# Aliphatic surfaces among charges: a nanobody against a DUF433 protein

The site on this bacterial DUF433 domain-containing protein posed a mixed chemical problem. Its helices presented leucine, isoleucine, valine and methionine among acidic and basic side chains, so a nanobody had to cover nonpolar surface while accommodating nearby charges. All structures and outcomes described here were computed, and none was tested experimentally.

Target sequence: MSALVTVHIHLDNAGVAWIDDSNIKVIEVVLDKLAHGWNPEEIHAQHPQLSLAQIHAALSYYYDHQLDIDRAIEQELREVERMKPAVTQSALRKRLRATGQLP

Starting nanobody: QVQLVESGGGLVQAGGSLRLSCAASGSNLYIFYAGWYRQAPGKQRELVAAILLKYEIEYADSVKGRFTLSRDNAKNTVYLQMNSLKPEDTAVYYCNVVAGGSYWGQGTQVTVSS

Predicted structure:
């Protein structure tokens, strides 16, 4: 028998990825990394209820699903830009453009 | 869907303080962006304060130093602490939240008497 074990990460009925029973979503950890450039220990300081193992699991999940998660983030940023065009100059958009994830 | 519950408006004398709250409910939400906007009679709606993610906070020049925006991620709630209120702050204040779509509150009246 061959099985993939997804430690610490589960999906709810809507397909949203959660970190164990922590009430913290994978995307929150991903945004800490992408928006601020934080490493796992810096992320841990922002979420002291999460273990480093849980944080690394969230980041691992992100890289396995990177296209879908990046697309979801882009969609959220587009919604903000409709309401506030000045957000196009945000640190997040600039970082994503520098990495080639957005135009 | 996301539902927004705004509270904290009312009547206050100049120099006073109010704290607005905007609670977003929904089991699958993460507030990507939240903003407070205001609209006085006969005026265009204007941005007062906004936060992108956890840390990119912006204030209108007219409120900088007097208003403080904060968020409580555990409660999916965004706050606007309004200090040193002036009659020109009188308006209907609206909460806007982006969390898997853009949502607006119904608005809460803030009236500052001289």
């Amino acid at each position: 028998m061959s099985a993939l074990v997804t430690v610490h990460i589960h999906l709810d009925n809507a397909g949203v990825a959660w970190i164990d029973d922590s009430n913290i979503k994978v995307i929150e950890v991903v945004l800490d990394k992408l928006a601020h450039g934080w490493n796992p220990e810096e992320i841990h300081a922002q979420h002291p209820q999460l273990s480093l193992a849980q944080i690394h699991a969230a980041l691992s999940y992100y890289y396995d699903h990177q296209l879908d998660i990046d697309r979801a983030i882009e969609q959220e940023l587009r919604e903000v830009e409709r309401m506030k065009p000045a957000v196009t100059q945000s640190a997040l958009r600039k970082r994503l453009r520098a990495t080639g994830q957005l135009p | 869907q996301v539902q927004l519950v705004e509270s904290g408006g009312g009547l206050v004398q100049a120099g006073g303080s109010l704290r607005l709250s905007c609670a977003a409910s929904g089991s699958n939400l993460y507030i990507f962006y939240a903003g407070w906007y205001r609209q006085a009679p006969g005026k265009q709606r204007e941005l007062v304060a906004a936060i992108l993610l956890k840390y990119e906070i912006e204030y209108a020049d007219s409120v900088k130093g007097r208003f403080t925006l904060s968020r409580d991620n555990a409660k999916n709630t965004v706050y606007l602490q309004m200090n040193s209120l002036k009659p020109e702050d009188t308006a209907v204040y609206y909460c806007n939240v982006v969390a898997g779509g853009s949502y607006w509150g119904q608005g809460t009246q803030v009236t500052v008497s001289s």

Residues were numbered sequentially along each chain, not by an antibody scheme. Each step altered the best design so far and was compared with it.

## Step 1: Y33R + E56S

In the binder's CDR1, Y33 lay against target V80 and K84, while E56 in CDR2 touched target S90 and hydrogen-bonded to the A91 backbone. Replacing both was predicted to impair binding severely, and the pair was dropped. No reliable pose emerged. Arginine may have been repelled by K84, but either substitution could have been responsible.

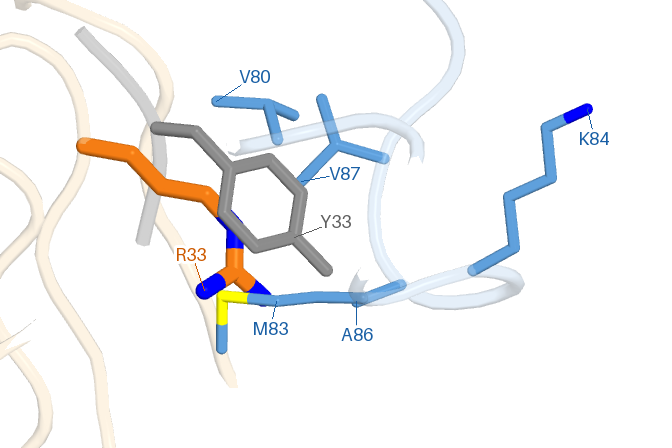
Y33R near target V80, M83, K84 and V87, with the old side chain gray, the new one orange and target residues blue. The close-ups each come from a single predicted structure, whose polar contacts are dashed; the discussion ignores those that don't recur across predictions.

## Step 2: Y33N

Binder Y33, the ring against target V80 and K84, was now changed alone. Predicted binding deteriorated sharply, and tyrosine stayed. The complex could not be modelled with confidence. Short, polar asparagine probably could not cover the valine and the lysine's hydrocarbon stem.

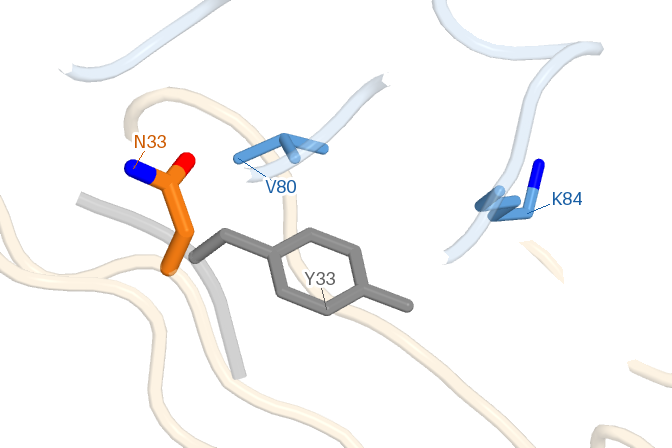
Y33N laid onto the earlier design's pose, beside target V80 and K84.

## Step 3: E58D

The binder's CDR2 residue E58 rested against target K84 and formed a salt bridge with it. Shortening it by one methylene was predicted to improve binding, and D58 was carried forward.

Aspartate kept both interactions. Elsewhere, binder L52 reached target L77, while binder L29 lost its backbone hydrogen bond to target K25. The shorter acid may have held the charge pair with less freedom of movement, though the contacts did not settle the cause.

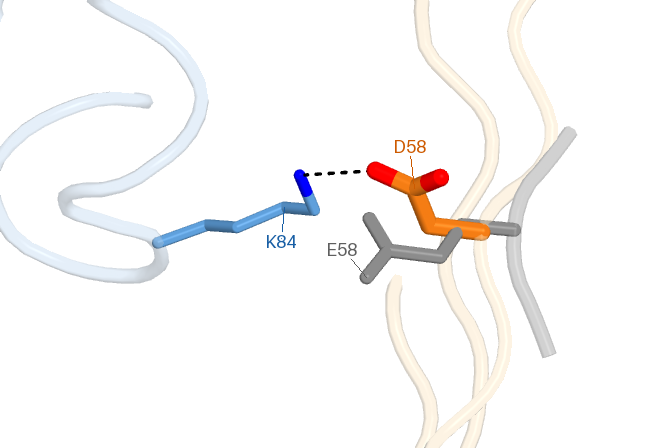
E58D beside target K84.

## Step 4: Y30G

Binder Y30, in CDR1, leaned on target E28 and L31. Removing its side chain impaired predicted binding, so tyrosine was retained.

Glycine made a backbone hydrogen bond to target K25, while binder N28 lost its own. Binder F32 also left target I73, and D58 no longer packed against target K84. Lost ring surface and a more flexible loop were plausible causes.

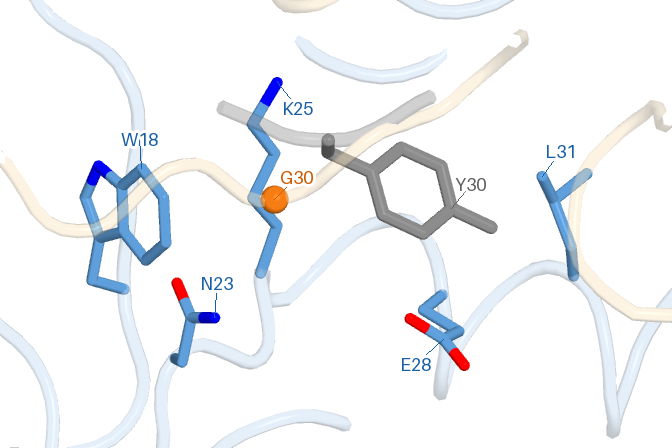
Y30G among target W18, N23, K25, E28 and L31.

## Step 5: Y55K

In CDR2, binder Y55 touched target H36. With lysine there, binding was predicted to improve, and K55 joined D58 in the best design so far.

Lysine still touched H36, so the local contact did not explain the gain. Farther away, binder N28 met target W18, and binder V98 and the G101 backbone engaged target E76. Binder L52 lost target L77, and E56 lost target S90 and A91. A shift in how the nanobody sat may have supplied the benefit.

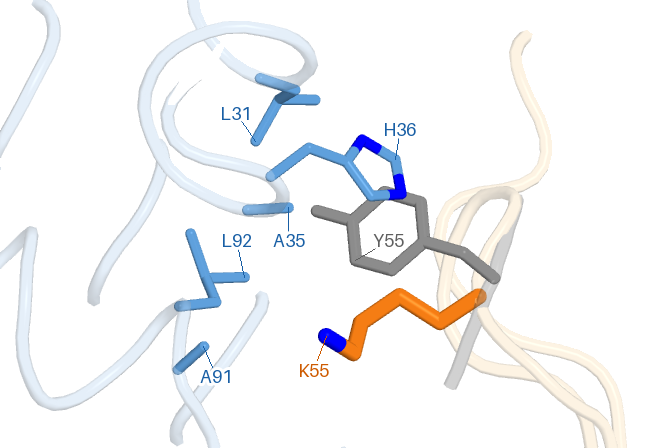
Y55K with target L31, A35, H36, A91 and L92.

## Step 6: L52F + L53Y

Of these neighboring CDR2 leucines, binder L52 only grazed target V80, V87 and S90, while L53 lay against target L31. The double substitution was predicted to impair binding greatly and was not kept.

F52 reached target L77, V80, V87 and L92. Y53 touched target L31 and A35 and hydrogen-bonded to D32 and the E28 backbone, while binder K55 lost target H36. These added contacts did not account for the decline, and this step could not assign it to either ring.

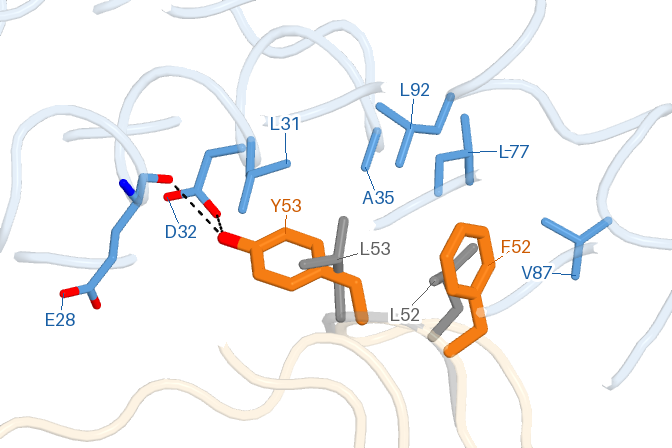
L52F and L53Y among target E28, L31, D32, A35, L77, V87 and L92.

## Step 7: S102N

Binder S102, in CDR3, made only glancing contact with target E79 and M83. Asparagine left predicted binding essentially unchanged and was not adopted at this step.

N102 lay against both residues and hydrogen-bonded to E79, and binder Y33 gained target M83. However, binder N28, Y37 and G101 lost hydrogen bonds to target D12, the M83 backbone and E76, respectively. Gains and losses may have cancelled.

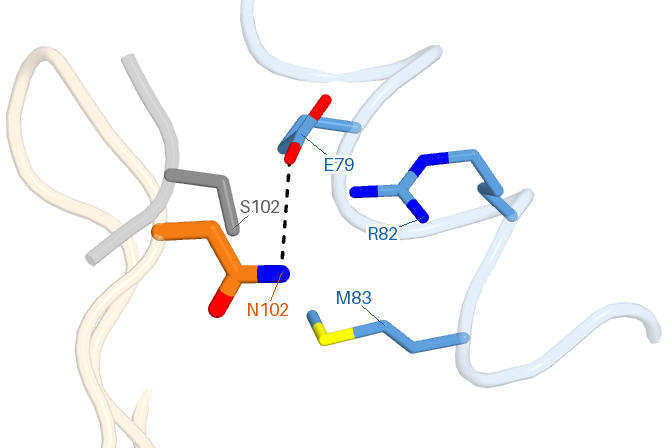
S102N near target E79, R82 and M83.

## Step 8: G100R

The backbone of binder G100, in CDR3, hydrogen-bonded to target E76. Introducing arginine caused a large predicted loss of binding, and glycine remained. No dependable pose was found. Despite the nearby acid, this position may have lacked room for a side chain or required a backbone shape suited to glycine.

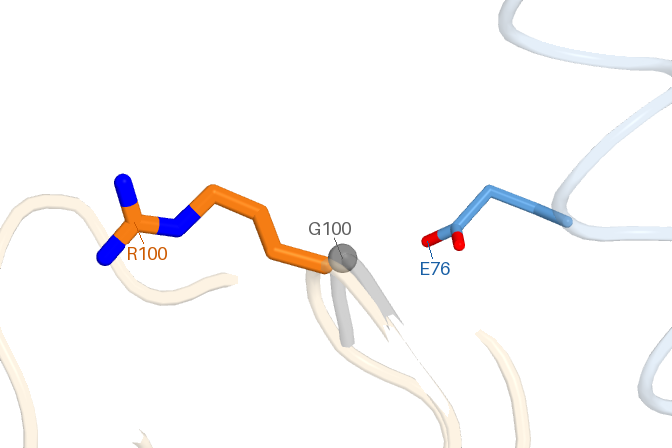
G100R laid onto the earlier design's pose, beside target E76.

## Step 9: L52F + S102N

Binder L52 still only brushed target V80, V87 and S90, as S102 did target E79 and M83. Together, the substitutions were predicted to improve binding, and both were carried forward.

F52 settled against target L77, V80 and V87, and N102 hydrogen-bonded to E79. Binder E56 gained a salt bridge with target K84 and Y33 reached M83, while binder F32 gave up target L77, V80 and L92. Since S102N alone had been neutral, phenylalanine probably drove the gain by filling a nonpolar patch, although it may have needed the asparagine.

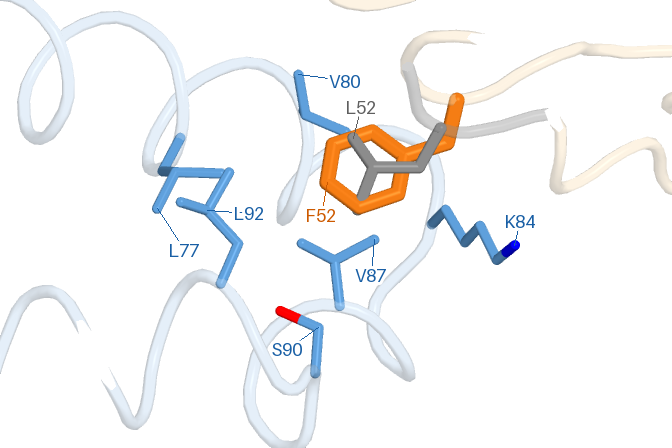
L52F among target L77, V80, K84, V87, S90 and L92.

## Step 10: L53Y

In the best design so far, binder L53 now rested on target L92. Tyrosine was predicted to weaken binding drastically, so leucine stayed.

Y53 touched target L31 and hydrogen-bonded to D32, H36 and the E28 backbone. Binder F32 regained target L77 and V80 but lost I73, F52 lost target V87, and Y37 lost target M83. The larger ring may have displaced its neighbors, with hydrogen bonds that scarcely repaid the removal of water. L53Y thus became the likely cause of the decline in step 6.

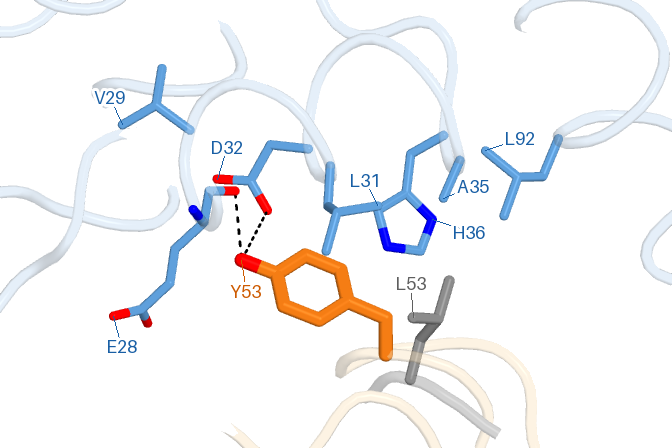
L53Y with target E28, L31, D32, A35, H36 and L92.

## Step 11: D58Q

Binder D58 held target K84 through packing and a salt bridge. A steep fall in predicted binding followed its replacement by glutamine, which was rejected. The pose became uncertain. Because similarly sized glutamate had supported a complex earlier, the missing charge was the likeliest reason.

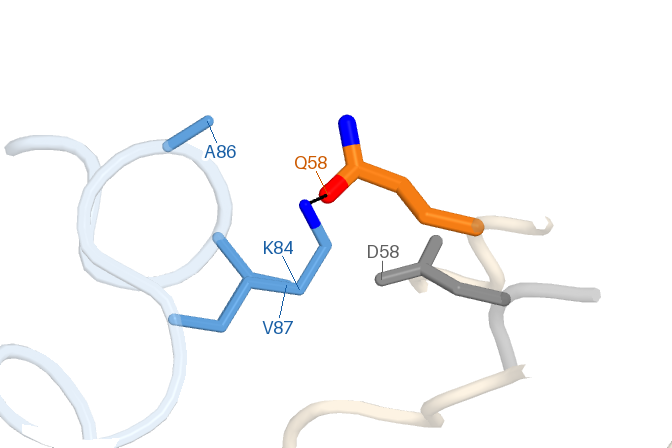
D58Q near target K84, A86 and V87.

## Step 12: F52Y

Binder F52 covered target L77, V80 and V87. Adding a hydroxyl was predicted to impair binding heavily, and phenylalanine was kept.

Y52 retained V80 and V87 but exchanged L77 for K84, and binder F32 lost target I73. A patch that had accepted leucine and phenylalanine probably offered no good place to bury a polar group.

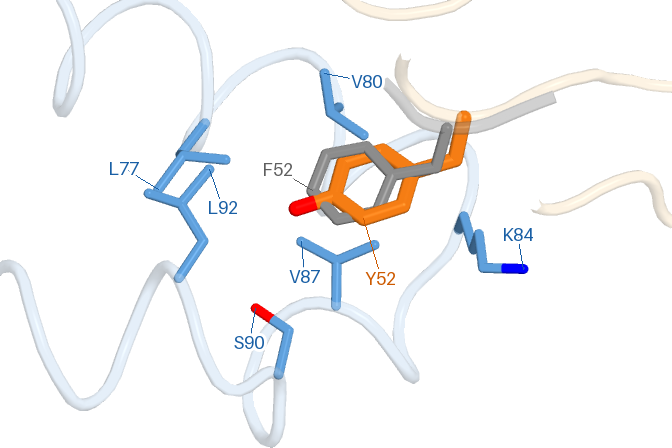
F52Y among target L77, V80, K84, V87, S90 and L92.

## Step 13: Y33F + G101L

Binder Y33 lay across target V80, M83 and K84, and the backbone of G101 in CDR3 hydrogen-bonded to target E76. Predicted binding was much poorer with this pair, and neither was retained.

F33 preserved the ring's contacts, whereas L101 made no lasting contact with the target. Binder E56 lost its salt bridge to target K84, and Y37 gained a hydrogen bond to the target M83 backbone. Disruption of the glycine-rich loop was plausible, but a role for the missing hydroxyl could not be excluded.

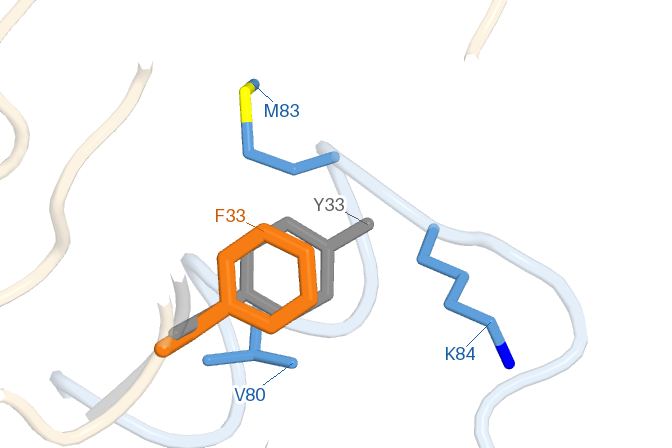
Y33F against target V80, M83 and K84.

## Step 14: N28R + Y30W

In CDR1, binder N28 touched target W18 and hydrogen-bonded to D12 and, through its backbone, K25. Binder Y30 lay on target I27, E28 and L31. Enlarging both was predicted to impair binding substantially, and the pair was discarded.

R28 exchanged the old partners for contact with target N23 and a salt bridge to target E28. W30 kept E28 and L31 but lost I27. Binder K55 regained target H36, while E56 lost its bridge to target K84. The added bulk may have repositioned the loop, though neither substitution was tested alone.

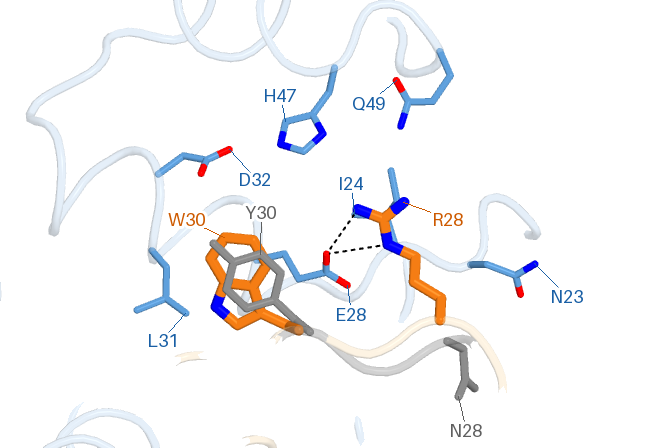
N28R and Y30W near target N23, E28, L31 and D32, with the old binder laid onto the new pose.

## Step 15: D58Y

Binder D58, the salt-bridge partner of target K84, was next replaced by an aromatic residue. The predicted damage to binding was severe, and aspartate remained. No trustworthy pose was obtained. As with glutamine, a neutral side chain apparently could not replace the charge pair.

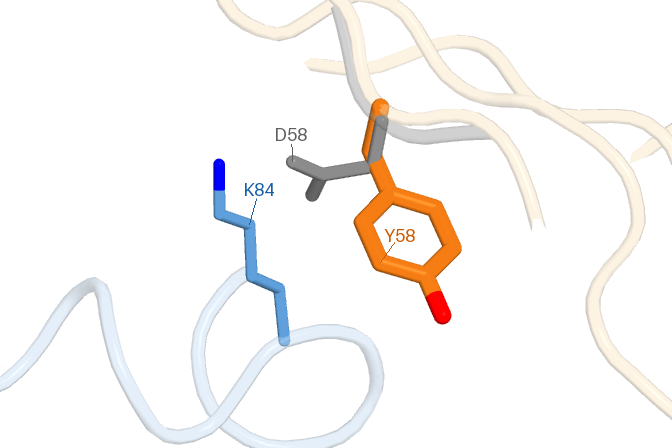
D58Y laid onto the earlier design's pose, beside target K84.

## Step 16: F32Q + N96S

Binder F32, in CDR1, nestled among target I27, L31, I73 and E76, while N96 in CDR3 scarcely reached target M83. These substitutions were predicted to impair binding profoundly and were set aside. The model gave no convincing pose. Loss of the well-packed ring was the more obvious explanation, but N96 might also have supported its own loop.

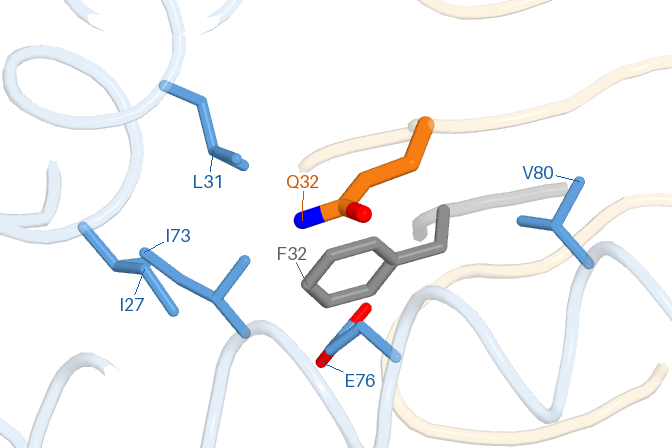
F32Q among target I27, L31, I73, E76 and V80.

## The resulting design

The best design overall came from step 9 and carried L52F + Y55K + E58D + S102N. It was predicted to bind far better than the starting nanobody, with a confidently modelled interface.

Final nanobody: QVQLVESGGGLVQAGGSLRLSCAASGSNLYIFYAGWYRQAPGKQRELVAAIFLKKEIDYADSVKGRFTLSRDNAKNTVYLQMNSLKPEDTAVYYCNVVAGGNYWGQGTQVTVSS

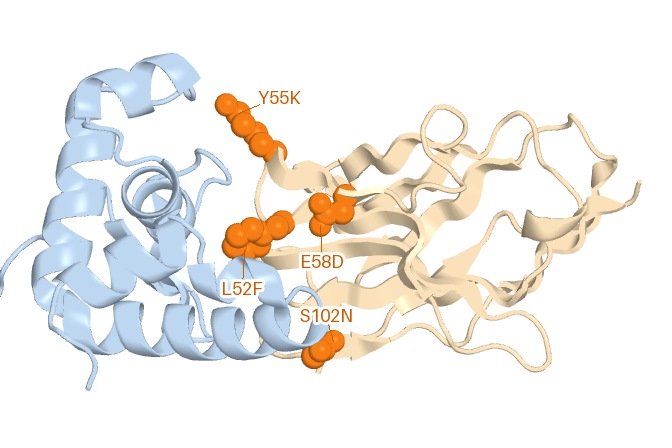
The final complex, with the target pale blue, the binder pale orange and side chains that differ from the start as orange spheres.

## What the predictions favored at this site

The predictions favored aromatic cover for the target's aliphatic surfaces: binder Y30 and F32 around target I27 and L31, Y33 over V80 and M83, and F52 against L77, V80 and V87. Leucine suited binder position 53, beside target L92, and framework Y37 and W104 added contact with target M83.

Among polar interactions, the clearest preference was an acid at binder position 58, preferably aspartate, facing target K84. Binder E56 shared that lysine, K54 paired with target D32, and N28 hydrogen-bonded to target D12 and K25. In CDR3, the backbones of G100 and G101 engaged target E76, and N102 met E79 without a clear benefit of its own. Lysine was preferred to tyrosine at binder position 55 for reasons that remained unclear.

The predictions argued against neutralizing binder position 58, stripping the rings from 30 or 33, placing tyrosine at 52 or 53, and putting a bulky side chain at 100. New hydrogen bonds or salt bridges were poor guides to predicted binding when they came at the expense of existing packing.